Client: My target is 50S ribosomal protein L7/L12 from Bombilactobacillus, possibly just one domain of it: MNKQQILNLLGLAYKAHCVISGQDLVLKSLKQRQVEFVFLASDLSTTFLKKITSILDQYQVSFTTDFSQAELSQAIGRLRKTIAITDQGFAKRFKELTMIN

My starting binder is an antibody Fv: VH: QVQLVQSGAEVKKPGASVKVSCKGSGYIFGLYLTHWVRQAPGQRLEWIGEILDPDIFQKYNQKFKGRVTLTVDISASTAYMELSSLRSEDTAVYYCARGPSDPSIRALGIWGQGTLVTVSS VL: DVVMTQSPLSLPVTPGEPASISCRSSQSLVNIDGDILLNWYLQKPGQSPQLLIYGASNRASGVPDRFSGSGSGTDFTLKISRVEAEDVGVYYCMQNLQRPYTFGQGTKVEIK

In silico complex, binder last:
Amino acid sequence: MNKQQILNLLGLAYKAHCVISGQDLVLKSLKQRQVEFVFLASDLSTTFLKKITSILDQYQVSFTTDFSQAELSQAIGRLRKTIAITDQGFAKRFKELTMIN
Amino acid sequence: QVQLVQSGAEVKKPGASVKVSCKGSGYIFGLYLTHWVRQAPGQRLEWIGEILDPDIFQKYNQKFKGRVTLTVDISASTAYMELSSLRSEDTAVYYCARGPSDPSIRALGIWGQGTLVTVSS
Amino acid sequence: DVVMTQSPLSLPVTPGEPASISCRSSQSLVNIDGDILLNWYLQKPGQSPQLLIYGASNRASGVPDRFSGSGSGTDFTLKISRVEAEDVGVYYCMQNLQRPYTFGQGTKVEIK
Repeated sequence: MNKQQILNLLGLAYKAHCVISGQDLVLKSLKQRQVEFVFLASDLSTTFLKKITSILDQYQVSFTTDFSQAELSQAIGRLRKTIAITDQGFAKRFKELTMIN
Repeated sequence: QVQLVQSGAEVKKPGASVKVSCKGSGYIFGLYLTHWVRQAPGQRLEWIGEILDPDIFQKYNQKFKGRVTLTVDISASTAYMELSSLRSEDTAVYYCARGPSDPSIRALGIWGQGTLVTVSS
Repeated sequence: DVVMTQSPLSLPVTPGEPASISCRSSQSLVNIDGDILLNWYLQKPGQSPQLLIYGASNRASGVPDRFSGSGSGTDFTLKISRVEAEDVGVYYCMQNLQRPYTFGQGTKVEIK
């Protein structure tokens, strides 16, 4: 897994308006079936990680916890801990890149 | 220095197709979306579409549905726009563009020089 | 499609005087993160468009501070505090909130 390659692709998804971010909005969008893949910052609280990953599993949405908040925020140019991908093409590519490792 | 250099002017008859190229230099091509925008004489700018890679992400203005195809050749750092079933109203300058280097900016920061496509009967 | 409407469409100016261009969108250009997806471009005679302002109010790199942008929601303004001869051309607002991305009609600024 090349972390920089994944982060570069995240930045492109953001510029292409294929990103929803923020914990409450991501949860709302997940319940509306608008979410295809999720980045969860590795340094989120254990309590929130358990809650959100349980919900993601319920909706059968893939996710990764391989990136810190700092890495995610740098990739999209704003401070974010939770980032949802809404585009199937980007999401498929993220699944391919993160599932190998 | 970041540059987008487009192919030269073209003259076409109605019903033909045209393929405009846009070669990027001075940056890693696959790290940027390429947009296509056109401008008919005396008219406003009109967004045609955007592409990263046809297998990952591409979007088109539905006005051109079925007539426009965007492709890329990442190894050649070149994007292509093909417009088929040309009409006289497709006469325009066609531009490629990409975003600024700053990842936080959503805008068309760097533009090619434009390619005049003339459709005449 | 989001309709972008500029006024005036033609703006003759005297060098050294201020200029103001209005842009209105048919719907709000504020996204769910609070970002404003409104940009301004200048197309000088015989040239490709160049980015002036992004996010309604932020100057692009290399753009002089006599250019300023303001507005939110549906009403936006580009101001030039003191027009110079090099500022002639057509100014476009553009929204990139909703596809297809759309431009205003353009405002032709010329020296009178």

Where do they meet?

Consultant: All structures and binding effects here are computed rather than measured. Numbering runs sequentially along each chain, without an antibody scheme.

The site is largely helical. VH CDR-H1 and CDR-H2 cover a hydrophobic patch around target Leu12, Ala16 and Phe90, while CDR-H3 meets target Tyr14 and Lys15. VL surrounds target His17 and forms salt bridges with target Arg78 and Arg80, all in loops.

Client: What does VH F57T do, in CDR-H2?

Consultant: Predicted affinity decreases sharply. VH Phe57 lies against target Ala16, Cys18, Asp87 and Phe90, and with threonine no reliable binding arrangement emerges. The small side chain probably cannot cover the same surface. The starting design remains the running best.

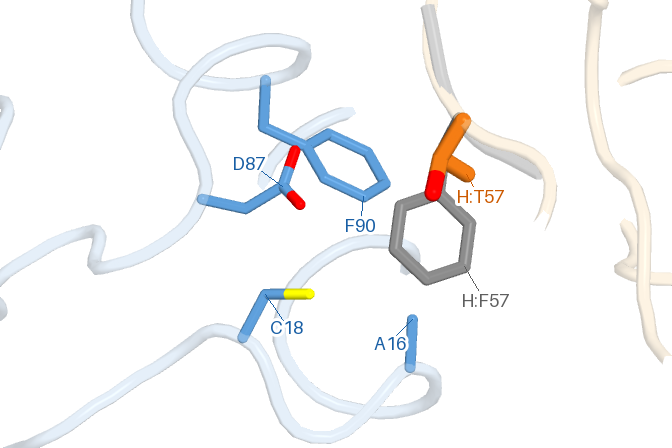
VH F57T beside target Ala16, Cys18, Asp87 and Phe90, with the old side chain gray, the new one orange and target residues blue. Only one of the repeated predictions is pictured each time, with dashes for its possible hydrogen bonds; the text follows the consensus of the predictions, so the two can differ.

Client: How about VH L33F + VL L97Y, in CDR-H1 and CDR-L3?

Consultant: The modelled interaction gets stronger, and both mutations enter the running best. VH Leu33 touches target Lys15 and Ala16, whereas phenylalanine reaches Leu12, Ala16 and Phe90, plausibly filling the hydrophobic patch better. VL position 97 goes from no stable contact to grazing target His17.

Elsewhere, VH Pro103 replaces VH Pro100 and Asp102 in making a backbone hydrogen bond to target Lys15, and VL Asp33 gains a hydrogen bond to target Tyr14. Neither mutation appears alone, so the credit cannot be divided.

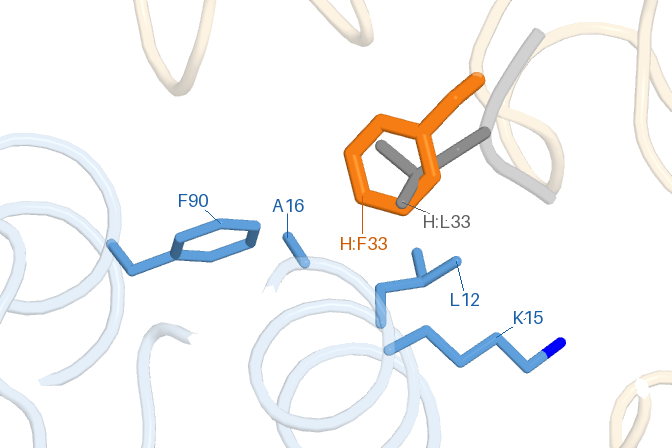
VH L33F with target Leu12, Lys15, Ala16 and Phe90.

Client: And VL N31I + D33Q, in CDR-L1?

Consultant: That pair is predicted to diminish binding and is dropped. VL Asp33 hydrogen-bonds to target Tyr14 and Arg78 and forms a salt bridge with Arg80. Glutamine only brushes target Ser21 and the two arginines. Losing the negative charge is a likely cause, although VL position 31, with no lasting contact before or after, could matter indirectly.

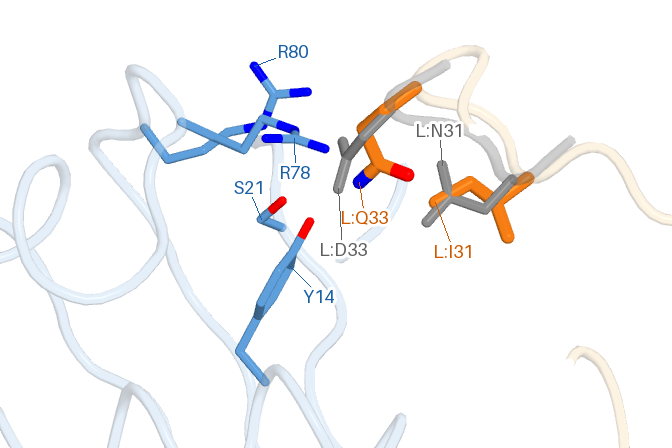
VL N31I + D33Q with target Tyr14, Ser21, Arg78 and Arg80.

Client: What happens with VH I56N + VH P103D + VL D33S?

Consultant: The modelled interaction gets much weaker than the running best's, and the variant cannot be placed reliably. It changes VH Ile56, which rests on target Phe90 and Arg93, VH Pro103, whose backbone bonds to target Lys15, and the salt-bridging VL Asp33. Lost hydrophobic contact, altered loop shape and lost charge could each contribute.

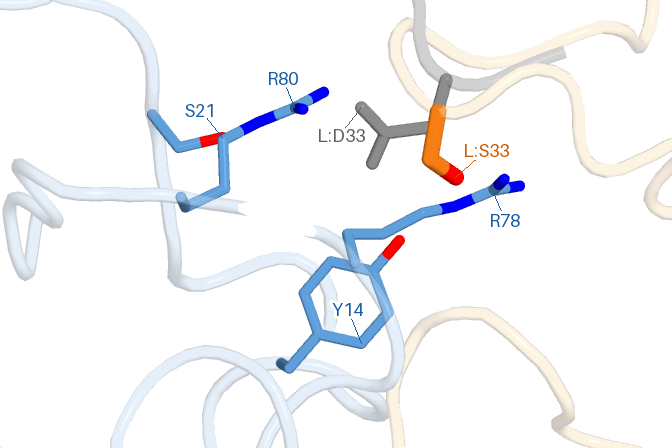
VL D33S, superimposed on the earlier design's pose, with target Tyr14, Ser21, Arg78 and Arg80.

Client: What about VH D55N + R106K?

Consultant: Predicted affinity decreases, so neither is kept. In CDR-H3, VH Arg106 hydrogen-bonds to the backbone of target Tyr14 and lies along Tyr14, Lys15 and His17. Lysine retains only the Lys15 contact. In CDR-H2, VH position 55 loses a faint contact with target Arg93.

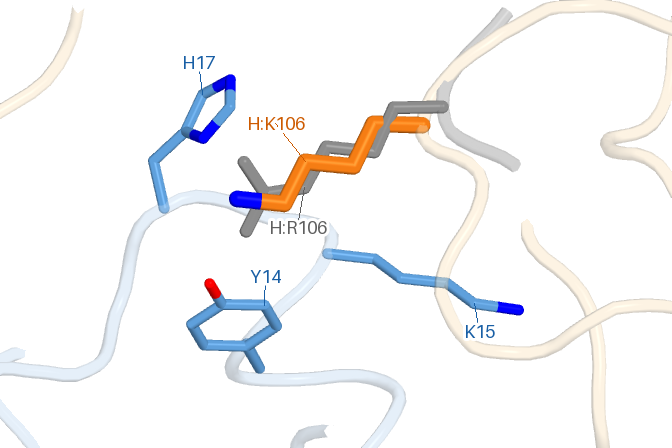
VH R106K with target Tyr14, Lys15 and His17.

Client: How does VH I56E + VH R106W + VL L37H fare?

Consultant: It is predicted to be very harmful, and no dependable complex emerges. Glutamate puts a charge where VH Ile56 meets target Phe90, tryptophan removes arginine's hydrogen-bonding tip, and histidine replaces a CDR-L1 leucine that skims target His17. Their separate effects are unknown, and the running best stands.

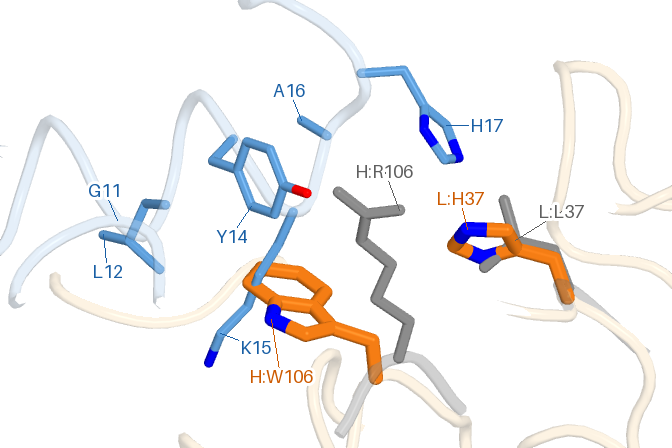
VH R106W + VL L37H, overlaid on the earlier design's pose, with target residues including Tyr14, Lys15 and His17.

Client: And VL D35S + Y101A?

Consultant: Predicted affinity falls steeply, and the pair is discarded. VL Asp35 in CDR-L1 forms a salt bridge with target Arg78 and a hydrogen bond with Tyr14, while VL Tyr101 in CDR-L3 rests against target His17. Neither smaller replacement holds a contact. CDR-H3 also loses contacts with target Tyr14 and Lys15, and new ones to His17 from VH Arg106 and VL Asn31 apparently cannot compensate.

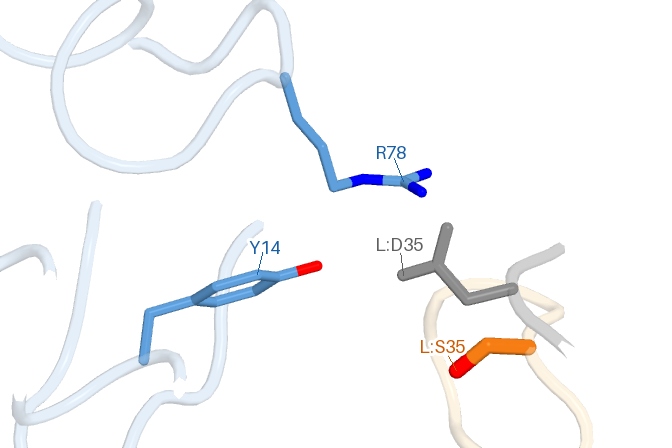
VL D35S with target Tyr14 and Arg78.

Client: What does VH R106K do alone?

Consultant: The modelled interaction is weaker than in the running best. Lysine here touches only target Tyr14, without the backbone hydrogen bond. Positive charge seems insufficient: arginine's broad, flat guanidinium group offers hydrogen-bonding and packing options that lysine lacks.

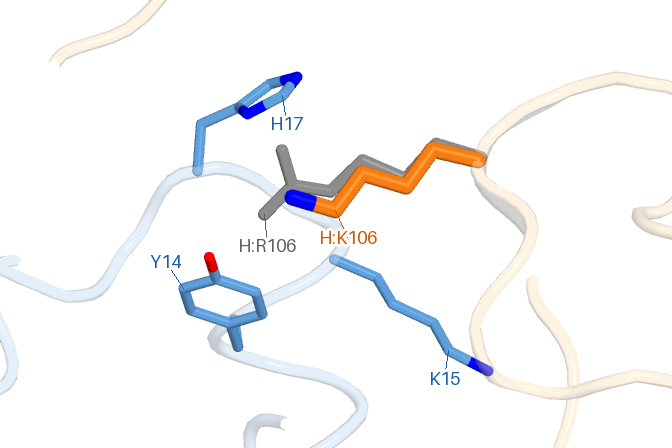
VH R106K beside target Tyr14, Lys15 and His17.

Client: And VH R106D?

Consultant: This is also predicted to diminish binding, so arginine stays. Aspartate makes only glancing contact with target Lys15 and His17. Since both a positive and a negative replacement fall short, arginine's reach and hydrogen bonding are the likelier explanation.

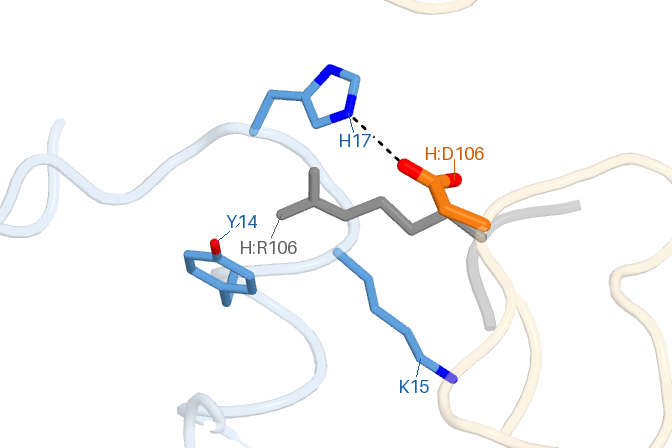
VH R106D with target Tyr14, Lys15 and His17.

Client: What about VH L52D, in CDR-H2?

Consultant: A large decrease in predicted affinity rules it out. VH Leu52 sits against target Leu12 and Phe90, and the aspartate variant has no trustworthy placement. Burying a charge against those nonpolar side chains would probably mean shedding water with nothing to replace it.

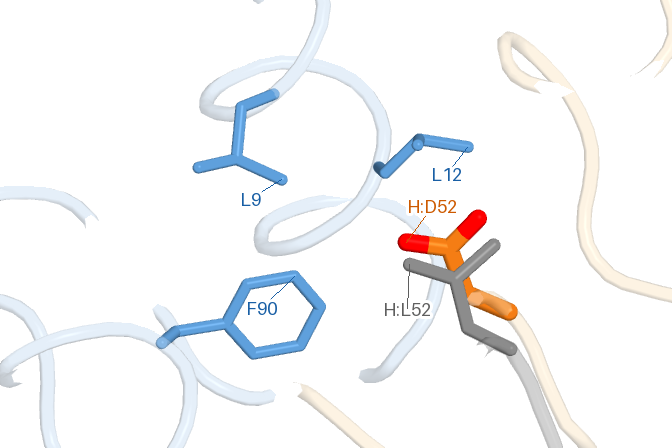
VH L52D with target Leu9, Leu12 and Phe90.

Client: How does VH F33Y compare?

Consultant: It is predicted to be harmful, so phenylalanine remains. Tyrosine keeps contact with target Leu12 and Ala16 and adds a hydrogen bond to the Leu12 backbone, but loses Phe90. The new bond may not repay the lost aromatic contact and the cost of burying a hydroxyl.

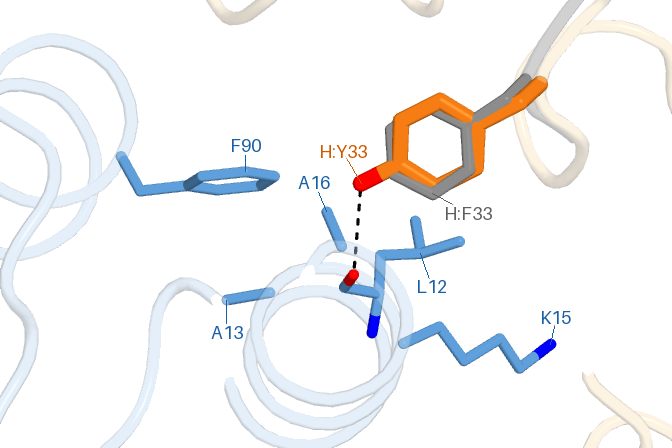
VH F33Y with target Leu12, Ala13, Lys15, Ala16 and Phe90.

Client: And its neighbour, VH T34I?

Consultant: That is predicted to be harmless, with no clear gain, and is not carried forward. Neither side chain engages the target consistently. VL Asp35 loses its hydrogen bond to target Tyr14, which suggests that this bond alone matters little.

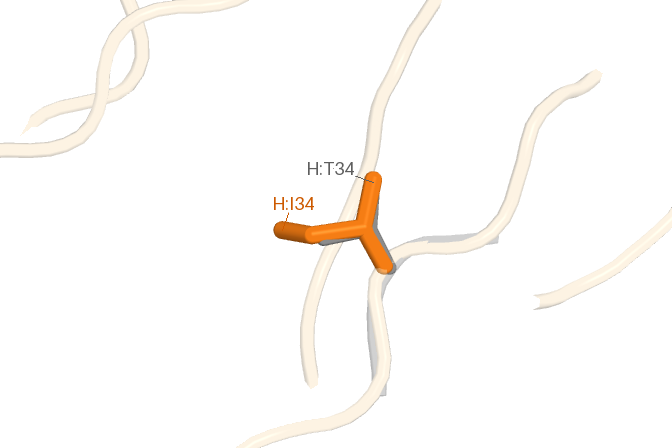
VH T34I, with no target residue near enough to draw.

Client: What comes of VH I56G + VL D33K?

Consultant: The modelled interaction gets far weaker, with no credible bound arrangement, and both are rejected. Glycine removes the side chain that meets target Phe90 and Arg93. Lysine brings a positive charge to the position facing target Arg78 and Arg80, where repulsion is plausible. Either or both could be responsible.

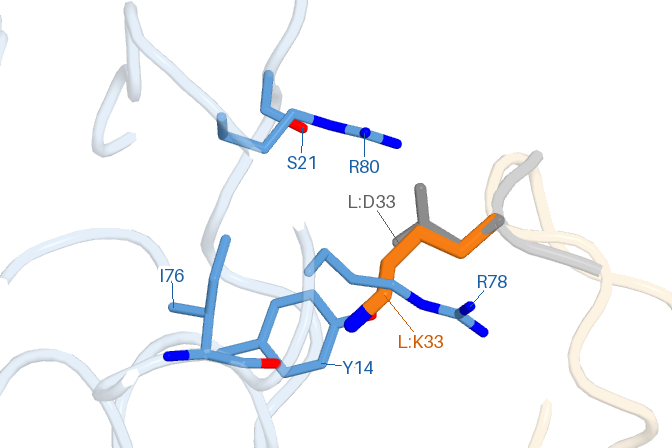
VL D33K, placed on the earlier design's pose, with target Tyr14, Ser21, Ile76, Arg78 and Arg80.

Client: What does VL R99Y do, in CDR-L3?

Consultant: It is predicted to boost binding and joins the running best. Tyrosine preserves arginine's hydrogen bond to the backbone of target Ala16 and adds packing against Ala16 and His17. VL Tyr101 gains a hydrogen bond to target His17, and VH Arg106 gains one to target Tyr14 while losing its His17 contact. The salt bridge between VH Lys59 and target Asp87 also disappears. The ring's closer fit and the new bonds seem to outweigh those losses.

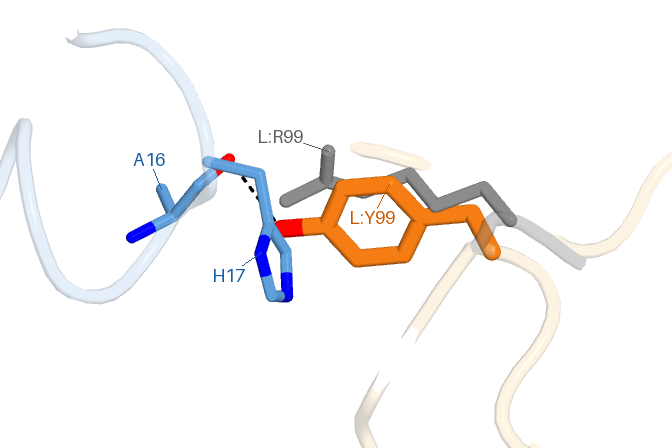
VL R99Y with target Ala16 and His17.

Client: How about VH F57Y + VH S104G + VL L37Y?

Consultant: Predicted affinity drops far below that of the running best. VH Phe57 normally lies on the hydrophobic patch, while VH Ser104 and VL Leu37 lightly touch target Lys15 and His17, respectively. The variant's placement is too uncertain to show new contacts.

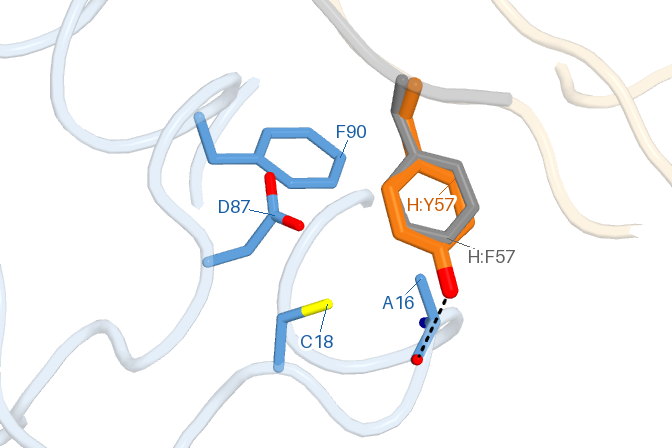
VH F57Y with target Ala16, Cys18, Asp87 and Phe90.

Client: And just VH F57Y + VL L37Y?

Consultant: The pair is predicted to be very harmful even without the glycine, and is not kept. VH Tyr57 meets the same target residues as phenylalanine, and VL Tyr37 settles against target His17, so the local contacts do not explain the drop. Hydrogen bonds from VH Pro103 to target Lys15 and from VL Asp33 to target Tyr14 vanish, perhaps because the added bulk shifts the fit.

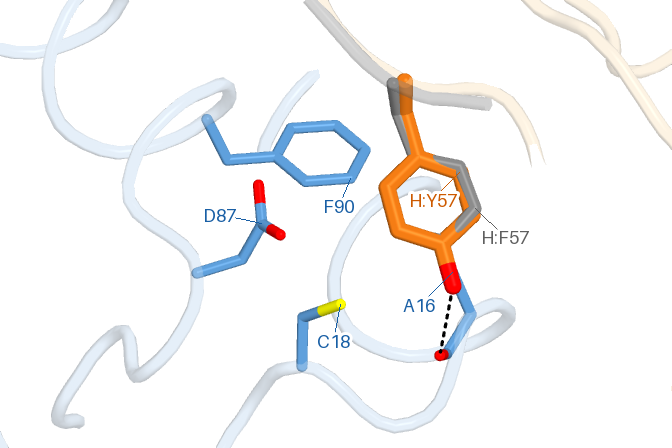
VH F57Y beside target Ala16, Cys18, Asp87 and Phe90.

Client: What about VH P103W + I105W, in CDR-H3?

Consultant: The modelled interaction gets much weaker, leaving the running best unchanged. VH Trp103 keeps the backbone bond to target Lys15 and adds contact with Ile76 and Gly77. VH Trp105 lies against target Tyr14, Lys15 and His17, where isoleucine only grazes Lys15. Meanwhile, VH Arg106 loses packing and a hydrogen bond with target Tyr14. Contacts alone do not account for so large a loss; two bulky rings, or the missing proline, may distort the loop.

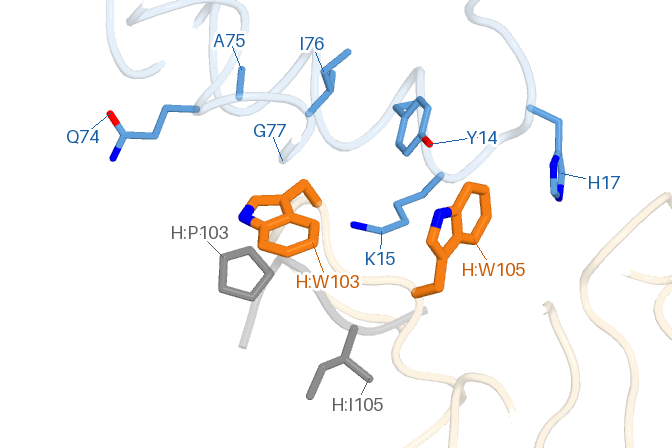
VH P103W + I105W, with the old binder overlaid on the new pose, near target residues including Tyr14, Lys15, His17, Ile76 and Gly77.

Client: And VH L31N + VH S104G + VL N96D?

Consultant: Predicted affinity increases, making this the running best. In CDR-H1, VH Asn31 rests against target Asn8, a polar partner, whereas leucine only skims Leu12. VH Gly104 lightly touches target Tyr14 and Ile76 as well as the Lys15 that serine brushes. In CDR-L3, VL Asp96 keeps asparagine's backbone hydrogen bond to target His17.

CDR-H3 also changes its contacts: VH Pro100, Asp102 and Arg106 now hydrogen-bond to target Lys15 in place of VH Pro103, and VH Arg106 gives up some contact with target Tyr14. Glycine's flexibility might allow this, but no variant isolates any of the three mutations.

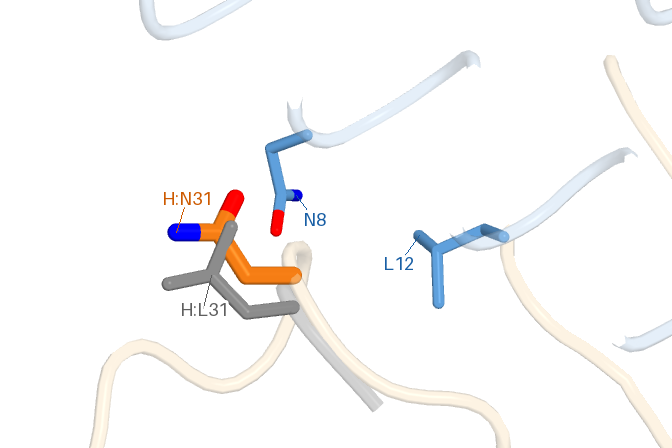
VH L31N with target Asn8 and Leu12.

Client: Which design is best overall?

Consultant: The one carrying VH L31N + L33F + S104G and VL N96D + L97Y + R99Y: VH: QVQLVQSGAEVKKPGASVKVSCKGSGYIFGNYFTHWVRQAPGQRLEWIGEILDPDIFQKYNQKFKGRVTLTVDISASTAYMELSSLRSEDTAVYYCARGPSDPGIRALGIWGQGTLVTVSS VL: DVVMTQSPLSLPVTPGEPASISCRSSQSLVNIDGDILLNWYLQKPGQSPQLLIYGASNRASGVPDRFSGSGSGTDFTLKISRVEAEDVGVYYCMQDYQYPYTFGQGTKVEIK

Its predicted binding is far stronger than the starting design's, and its interface is modelled with confidence.

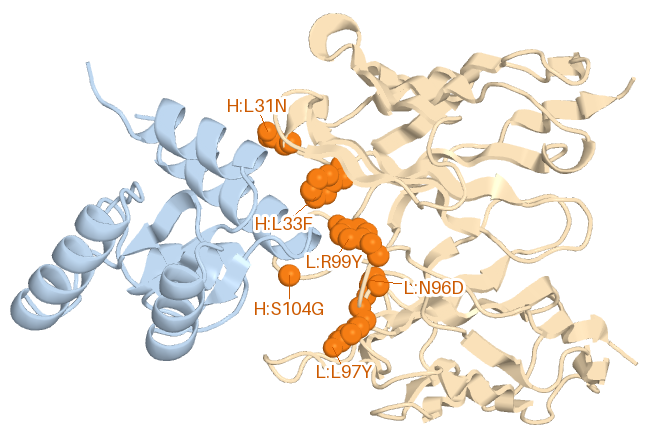
The whole final complex, with the target pale blue, the binder pale orange and side chains that differ from the start as orange spheres.

Client: So what does this target want from a binder?

Consultant: The predictions favor nonpolar side chains over target Leu12, Ala16 and Phe90, supplied by VH Phe33, Leu52, Ile56 and Phe57. At target Tyr14 and Lys15, they favor VH Arg106 and backbone hydrogen bonds from CDR-H3. Around target His17 they favor aromatic rings that can hydrogen-bond, VL Tyr99 and Tyr101. Acidic VL Asp33 and Asp35 suit target Arg78 and Arg80, although the evidence for them, as for VH Ile56 and VL Tyr101, comes from combined mutations.

The predictions argue against charge or small polar residues on the hydrophobic patch, tyrosine at VH 33, replacing VH Arg106, and removing the CDR-L1 acids. They also disfavor paired tyrosines at VH 57 and VL 37 and paired tryptophans in CDR-H3, where added contact comes with much weaker modelled binding.